# Mutating an antibody Fv against a bacterial peptidase

## The starting design

The starting design was an antibody Fv set against helices and loops of a peptidase from an Actinomycetes bacterium. All structures and binding effects here, however plausible, were computed rather than measured.

Target sequence: MVLHISAQFVAEIWDEAEAAHPDEACGVIAGAIGTDSPTRHIPMVNAAHSPTFYEFESGDLLRLYREFDDRDEEPVVIYHSHTSTEAHPSRTDIAYASEPGAHYVLVSTREEIASRSEFRSFRIIDGVVTEEEVVIT

Starting design: VH: EVQLVESGGGLVQPGGSLRLSCAASGFTFDVLRMNWVRQAPGKGLEWVSWISGDGELTYYADSVKGRFTISRDNAKNSLSLQMNSLRDEDTAVYYCARVKEYFLRLYMDVWGQGTTVTVSS VL: DIQMTQSPSSVSASVGDRVTITCRASQGISRLVAWYQQKPGKAPKFLIYAASRLLSGVPSRFSGSGSGTDFTLTISSLQPEDFATYYCLQALDDLRTFGGGTKVEIK

Here is the predicted structure of the unmutated complex.
């Protein structure tokens, strides 16, 4: 399994994670249905306002799904940041996840400074986490 | 394997009380939102209540608000519904259900077998 | 409150028939609809989420469609095990609202 993602999207995710710290940032990168290709970055407000959990606000979800329908898109990347733990899905992340076709991307701002060393991608299938290669294009 | 087993149903008179339990196994119970849903005889499904993983947030249908209390004991992997001031219209099969996130939203994906509550004179 | 109006309330059909069940939301809910199957004396079974996405293990004869306010569940060729009651559920807000159900009966 491999995630192909633009350098621009990687930078945008890091910018959001750093700006939200110490709260978790979250969002989606959409792509055309069936292509597995991230093409449109959609930052989201974390409705939970928590360093350990994220949740999309219902009105934002409604707009997101309307955009998906209008553009024939689906979520390709579902991402969030951790602020004090490694960039790996937490027990909560794993327990809730049920999109085997999505790339679950984690970054961690636990290391100070723009080290930006922890950008990782995973598949989560029936509670089993498999890390995948990230290829920046 | 994921399992949810309800218990504590029975026959009770109007105005009485009953406590339902739901035993959970095979999944990370202590982080997942849990629901109660009921079904009156010959009728459709009616959502009753949910509780957050840590137990800090609770929500109730208007029909039960003030009479029912949802709670959880994460050390015992147990969900409960305390039902007070019971009425004839509370007669139903009561199901517990867990949620998971599908396509960015929470859905009830696994349900227990249900426990029957009968409220009658 | 988001109300879900389901129709028909029942349908009589034969094995092999195409069955279509509809659900209408009182406001736009995008694709935020689930479908459940319930057999007599059993708990509901989760079939479809996000209007059209089948759960693993659900037979391909089941399909869902719709967005906005109008949604359908279709069984392309009815099998004996499909005689059940089907419920739609809105997933937009925390006050989960079910449709009234559609009972699919053997003719």
């Amino acid at each position: 399994m491999v995630l192909h993602i633009s350098a621009q999207f990687v930078a945008e995710i890091w910018d959001e994670a750093e700006a939200a710290h110490p709260d978790e940032a979250c969002g989606v990168i959409a792509g055309a249905i069936g292509t597995d290709s991230p093409t449109r970055h959609i930052p989201m407000v974390n409705a939970a306002h928590s360093p350990t959990f994220y949740e999309f606000e219902s009105g934002d979800l409604l707009r997101l799904y309307r955009e998906f329908d209008d553009r024939d898109e689906e979520p390709v990347v579902i991402y969030h940041s951790h602020t004090s733990t490694e960039a790996h899905p937490s027990r909560t992340d794993i327990a809730y996840a049920s999109e085997p076709g999505a790339h679950y991307v984690l970054v961690s701002t636990r290391e100070e400074i723009a080290s930006r060393s922890e950008f990782r991608s995973f598949r989560i299938i029936d509670g089993v986490v498999t890390e995948e290669e990230v290829v920046i294009t | 394997e994921v399992q949810l087993v309800e218990s504590g149903g029975g026959l009770v008179q109007p105005g009485g009380s009953l406590r339902l339990s739901c035993a959970a196994s095979g999944f990370t119970f202590d982080v997942l939102r849990m629901n109660w849903v009921r079904q009156a005889p010959g009728k459709g499904l009616e959502w009753v209540s949910w509780i957050s993983g840590d137990g800090e947030l609770t929500y109730y249908a208007d029909s039960v608000k003030g009479r029912f209390t949802i709670s959880r004991d994460n050390a015992k992997n147990s969900l409960s519904l305390q039902m007070n001031s019971l009425r004839d219209e509370d007669t139903a099969v009561y199901y517990c259900a867990r949620v998971k996130e599908y396509f960015l939203r929470l859905y009830m994906d696994v349900w227990g077998q249900g426990t029957t509550v009968t409220v009658s004179s | 409150d988001i109300q879900m109006t389901q129709s028909p309330s029942s349908v009589s059909a034969s094995v092999g028939d195409r069955v279509t069940i509809t659900c209408r939301a009182s406001q736009g809910i995008s694709r935020l609809v689930a479908w459940y199957q319930q057999k007599p004396g059993k708990a509901p079974k989760f079939l479809i989420y996000a209007a059209s996405r089948l759960l693993s293990g659900v037979p391909s004869r089941f399909s869902g469609s719709g967005s906005g306010t109008d949604f359908t569940l279709t069984i392309s060729s009815l099998q004996p095990e499909d005689f059940a009651t089907y419920y739609c559920l809105q997933a937009l807000d925390d006050l989960r609202t079910f449709g009234g159900g559609t009972k699919v009966e053997i003719k």

Heavy and light chain residues carry the prefixes H: and L:, and target residues carry none. Numbering is sequential along each chain.

In CDR-H3, H:K100 hydrogen-bonded to the backbone of A95 and A97, H:F103 lay against Y65, F68 and P75, and H:L104 reached V28, F56 and I78. CDR-H1 and CDR-H3 gathered around Y96, while CDR-L1 met Y65. Salt bridges joined H:D30 to R91, H:R33 to E55, L:R31 to D69 and L:R53 to E99.

Each variant was built from the baseline, meaning the best design so far.

## H:L106->M / L:R31->H

Judged against the baseline, H:L106->M / L:R31->H conferred essentially no change in predicted binding. Methionine covered Y96 as leucine had. In CDR-L1, histidine gave up Y65 and replaced the D69 salt bridge with a hydrogen bond, perhaps enough to satisfy that carboxylate. The starting design remained the baseline.

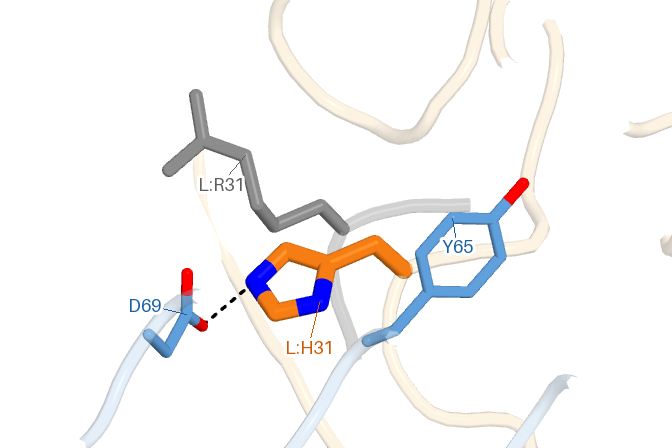
L:R31->H is shown near Y65 and D69, with the old side chain gray, the new one orange and target residues blue. Dashes in these pictures mark polar contacts in a single prediction; some don't hold up in repeat predictions, and the text doesn't count them.

## H:V31->I / H:R105->H

The H:V31->I / H:R105->H variant was predicted to be the weaker binder and was dropped. The larger CDR-H1 side chain extended its packing from T92 to R91, A95 and Y96, while histidine stayed against L61. L:L92 lost its backbone hydrogen bond to S58. Extra packing thus did not ensure a gain.

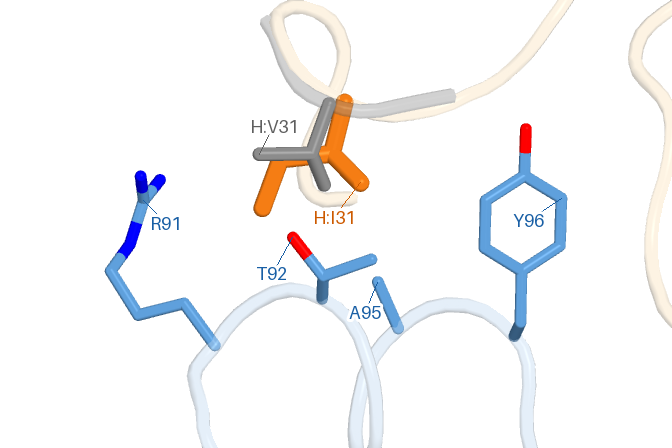
H:V31->I is shown with R91, T92, A95 and Y96.

## H:E101->M / H:F103->I

The takeaway for H:E101->M / H:F103->I was that predicted binding improved. Methionine kept the backbone pairing with Y96, lost that with S98 and reached F53. Isoleucine let go of F68 but still met Y65 and P75. An uncharged side chain may have suited the aromatic surroundings better than glutamate, though neither mutation was tested alone. Both entered the baseline.

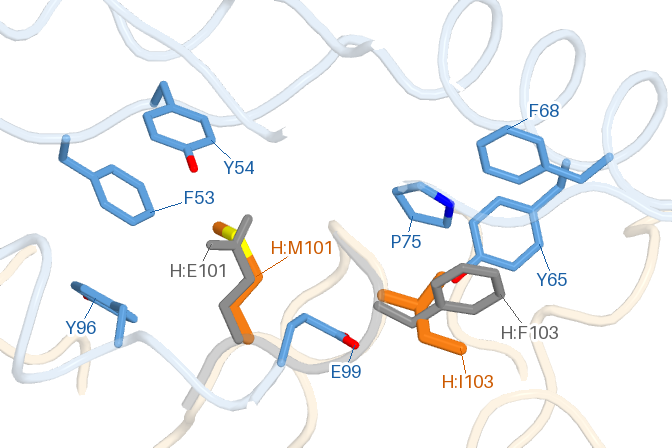
H:E101->M and H:F103->I are shown with F53, Y65, F68, P75 and Y96.

## H:L106->I / L:L92->K

H:L106->I / L:L92->K was worth a look, because it severely impaired modelled binding. Isoleucine kept Y96 but lost the F53 contact that leucine made in this baseline. In CDR-L3, lysine held S58 but left L62. Losing two hydrophobic contacts probably outweighed packing gained elsewhere, and the pair was discarded.

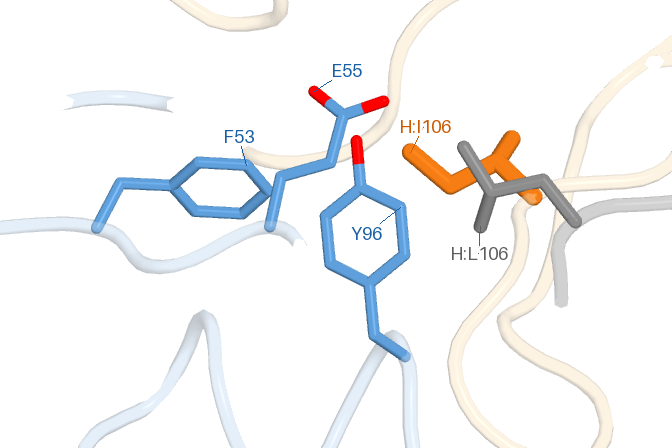
H:L106->I is shown with F53, E55 and Y96.

## L:G28->D / L:D94->K

Relative to the baseline, L:G28->D / L:D94->K lowered predicted affinity and was not kept. Where glycine had only grazed the target, aspartate formed a salt bridge with R66. Lysine removed a negative charge near E55. Both changes looked favorable, so the contacts did not explain the result.

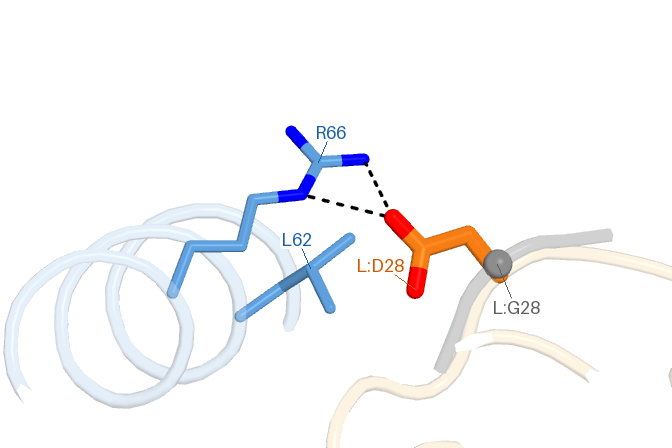
L:G28->D is shown with L62 and R66.

## L:L92->I / L:D94->P

The L:L92->I / L:D94->P form was predicted to perform far worse than the baseline and was set aside. Isoleucine preserved the contacts with S58 and L62, while proline removed the charge near E55 and made no lasting contact. Proline may have strained CDR-L3, but the contacts revealed no clear cause.

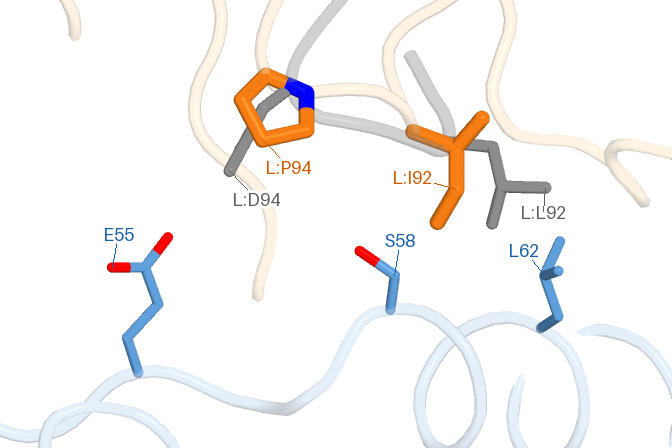
L:L92->I and L:D94->P are shown with E55, S58 and L62.

## H:S52->R / H:Y102->F

Judged against the baseline, H:S52->R / H:Y102->F conferred improved predicted binding. In CDR-H2, arginine brushed E55 where serine had no stable contact. Phenylalanine stayed against S98, and H:K100 gained packing on Y96. A positive charge near E55 or one less hydroxyl to accommodate could have helped. Both mutations were carried forward.

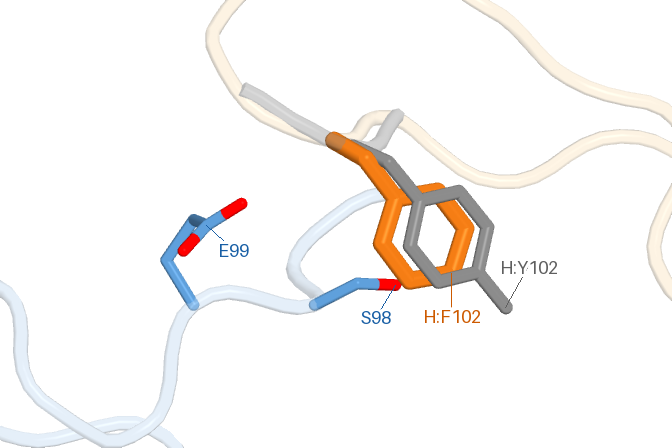
H:Y102->F is shown with S98 and E99.

## H:M101->S / L:G28->V

The H:M101->S / L:G28->V variant was modelled as a much weaker binder and was dropped. Serine still touched Y96 and added backbone pairing with S98, while valine merely grazed L62. However, H:K100 lost its Y96 packing and L:S30 its hydrogen bond to D69. Methionine's nonpolar bulk may have mattered more than extra backbone pairing.

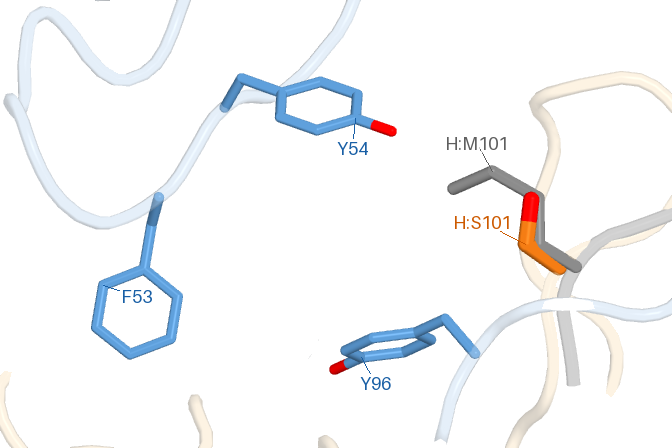
H:M101->S is shown with F53, Y54 and Y96.

## H:F102->Y / H:I103->Y

For H:F102->Y / H:I103->Y, the takeaway was that computed binding deteriorated. H:Y102 only skimmed S98 and E99, whereas H:Y103 kept isoleucine's contacts. H:K100 lost its bond to the A95 backbone. The two larger, more polar side chains possibly shifted the loop, and neither was retained.

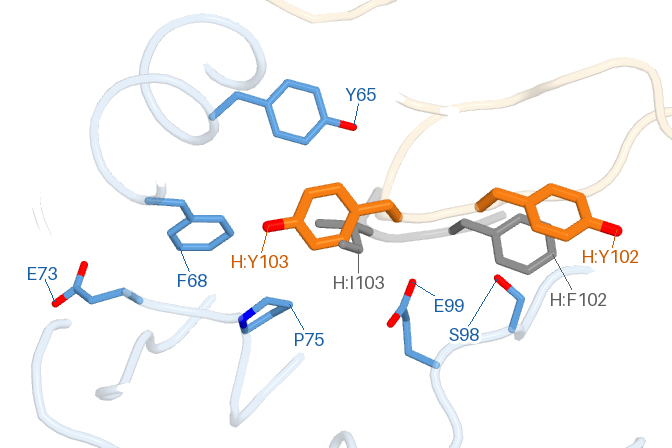
H:F102->Y and H:I103->Y are shown with Y65, P75, S98 and E99.

## H:K100->L / L:S30->D

H:K100->L / L:S30->D deserved attention because it greatly impaired predicted binding. Leucine rested on Y96 but could not replace lysine's hydrogen bonds to the A95 and A97 backbone. Aspartate turned serine's hydrogen bond with D69 into a meeting of like charges. Either change could have been costly, and the baseline stood.

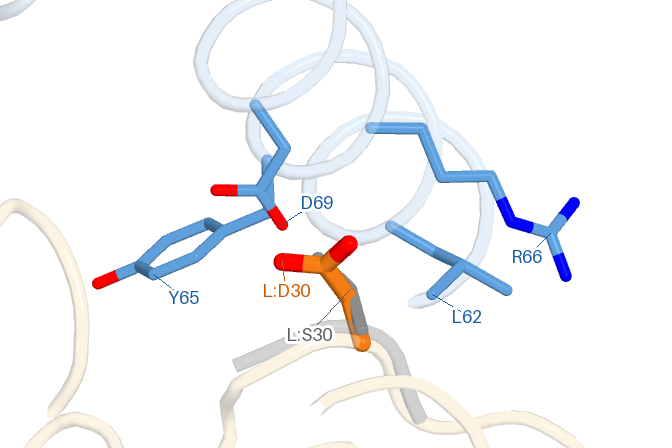
L:S30->D is shown with Y65, R66 and D69.

## H:K100->L / H:M101->I

Relative to the baseline, H:K100->L / H:M101->I sharply lowered expected affinity and was discarded. The bonds to A95 and A97 vanished again, as did the H:V31 backbone bond to Y96, although isoleucine kept methionine's contacts. Two large losses sharing H:K100->L suggested that lysine mattered, without isolating its effect.

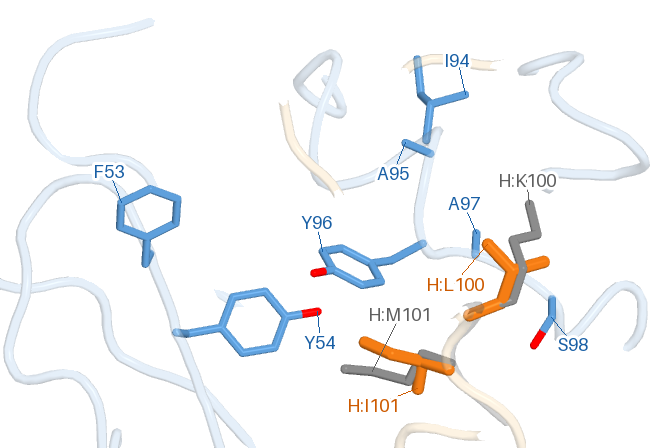
H:K100->L and H:M101->I are shown with A95, Y96, A97 and S98.

## H:M101->L / L:L32->I

The H:M101->L / L:L32->I form performed worse than the baseline in the predictions and was not kept. The new side chains still met Y96 and Y65, respectively, but H:K100 lost packing on Y96 and L:R31 on D69. Altered branching may have displaced these neighbors.

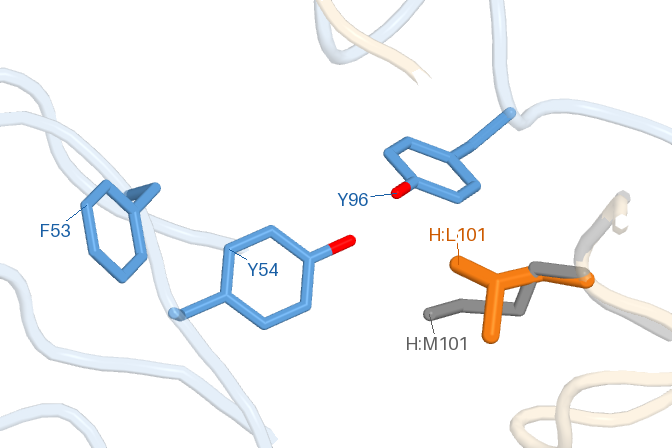
H:M101->L is shown with F53, Y54 and Y96.

## H:D30->E / L:S30->T

Judged against the baseline, H:D30->E / L:S30->T conferred diminished predicted binding. Glutamate preserved the R91 salt bridge. Threonine spread across L62, Y65 and R66 but lacked serine's hydrogen bond to D69, a plausible cost alongside the loss of H:K100 packing on Y96. The baseline was unchanged.

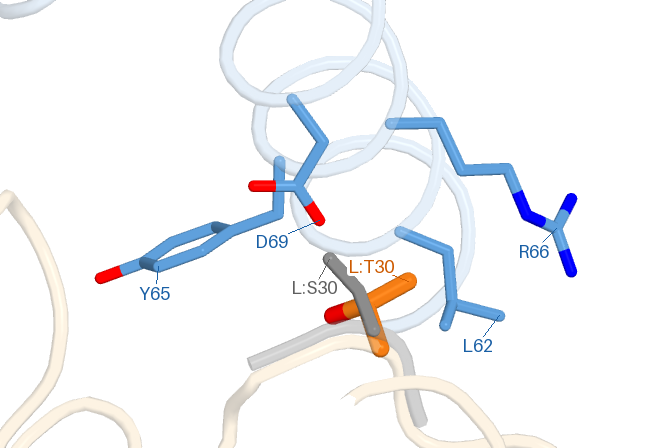
L:S30->T is shown with L62, Y65, R66 and D69.

## L:I29->F / L:L32->I

The L:I29->F / L:L32->I variant was predicted to be a far weaker binder and was dropped. The mutated residues still grazed L62 and lay against Y65, respectively. Yet L:S67 lost its bond to D69, and L:L92 its hold on S58, suggesting that a reshaped CDR-L1 had disturbed its surroundings.

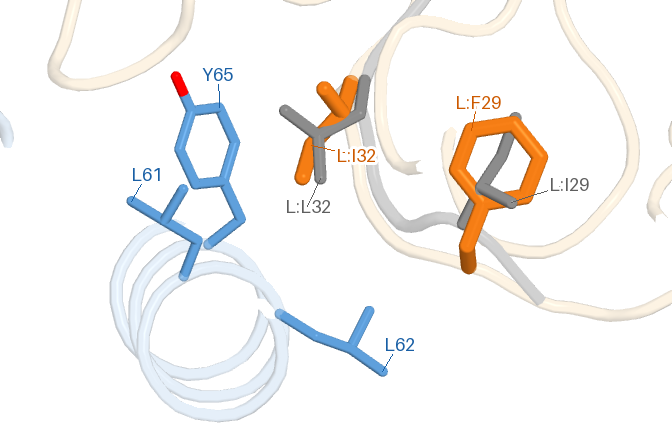
L:I29->F and L:L32->I are shown with L61, L62 and Y65.

## H:R105->V / L:D93->E

The takeaway for H:R105->V / L:D93->E was that modelled binding improved. Valine kept L61 and added Y65, a nonpolar patch that plausibly suited it better than arginine. Glutamate lost aspartate's hydrogen bond to S58, while E99 gained packing from H:I103 and a hydrogen bond from L:Y49. The gain belonged to the pair, which joined the baseline.

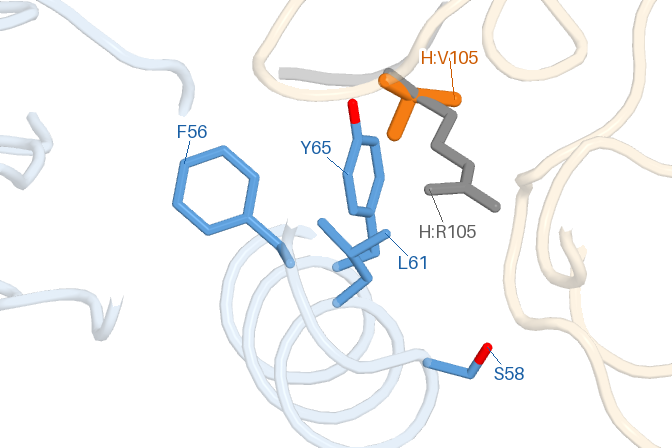
H:R105->V is shown with F56, S58, L61 and Y65.

## H:R52->H / H:F102->T

H:R52->H / H:F102->T merited a look because it strongly impaired computed binding. Histidine lay against F53, as arginine did by then, and threonine still met S98. However, the H:I103 backbone lost its bond to E99, so the aromatic ring may have helped position the loop. Neither mutation was kept.

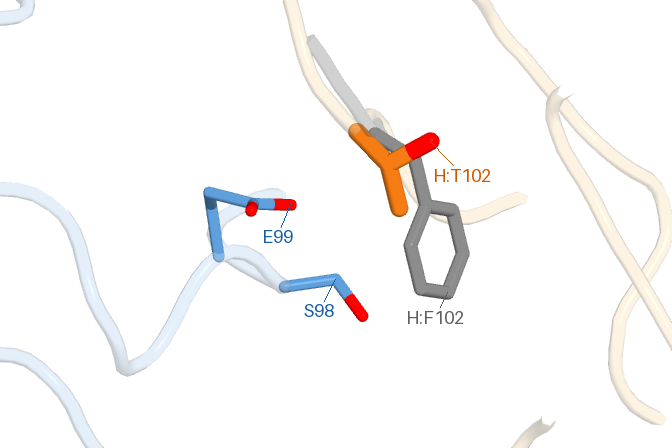
H:F102->T is shown with S98 and E99.

## H:D30->N / H:D54->T

Relative to the baseline, H:D30->N / H:D54->T lowered predicted affinity and was set aside. Neutral asparagine lost the R91 salt bridge, and in CDR-H2 threonine only brushed F53, where aspartate had packed. Either loss could have contributed.

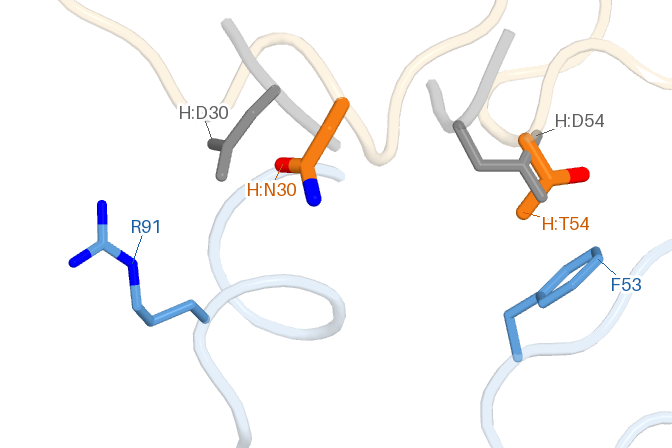
H:D30->N and H:D54->T are shown with R91 and F53.

## The final design

The best design combined H:S52->R / H:E101->M / H:Y102->F / H:F103->I / H:R105->V / L:D93->E. It was predicted to bind far better than the starting design, with a confidently modelled interface.

Final design: VH: EVQLVESGGGLVQPGGSLRLSCAASGFTFDVLRMNWVRQAPGKGLEWVSWIRGDGELTYYADSVKGRFTISRDNAKNSLSLQMNSLRDEDTAVYYCARVKMFILVLYMDVWGQGTTVTVSS VL: DIQMTQSPSSVSASVGDRVTITCRASQGISRLVAWYQQKPGKAPKFLIYAASRLLSGVPSRFSGSGSGTDFTLTISSLQPEDFATYYCLQALEDLRTFGGGTKVEIK

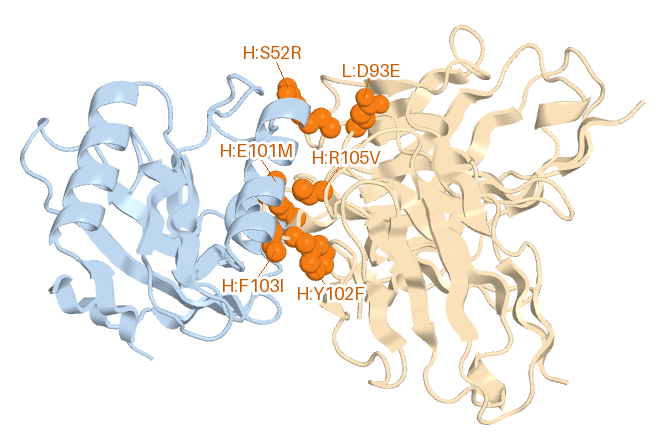
The final complex is shown with the target pale blue, the binder pale orange and side chains that differ from the start as orange spheres.

## What this target wanted from a binder

The predictions favored an interface built around Y96 and Y65, although paired mutations left each positional preference an inference. CDR-H3 did best with H:K100 bonding to the target backbone, followed by a hydrophobic run: unbranched H:M101 on Y96, aromatic H:F102 on S98, aliphatic H:I103 and H:V105 on Y65, and H:L106 on Y96. H:L104, never varied, reached V28, M44 and F56.

Around this core, the predictions favored complementary polar partners: acidic H:D30 for R91, small L:S30 and hydrogen-bonding L:R31 for D69, and basic L:R53 for E74 and E99. Leucines L:L32 and L:L92 covered Y65 and L62.

The changes to avoid, by these predictions, were removing the amine of H:K100, shrinking H:M101 or H:F102 to small polar residues, and placing an acid beside D69. Even leucine-to-isoleucine swaps appeared only in variants with weaker predicted binding, and an added salt bridge or broader packing did not guarantee improvement.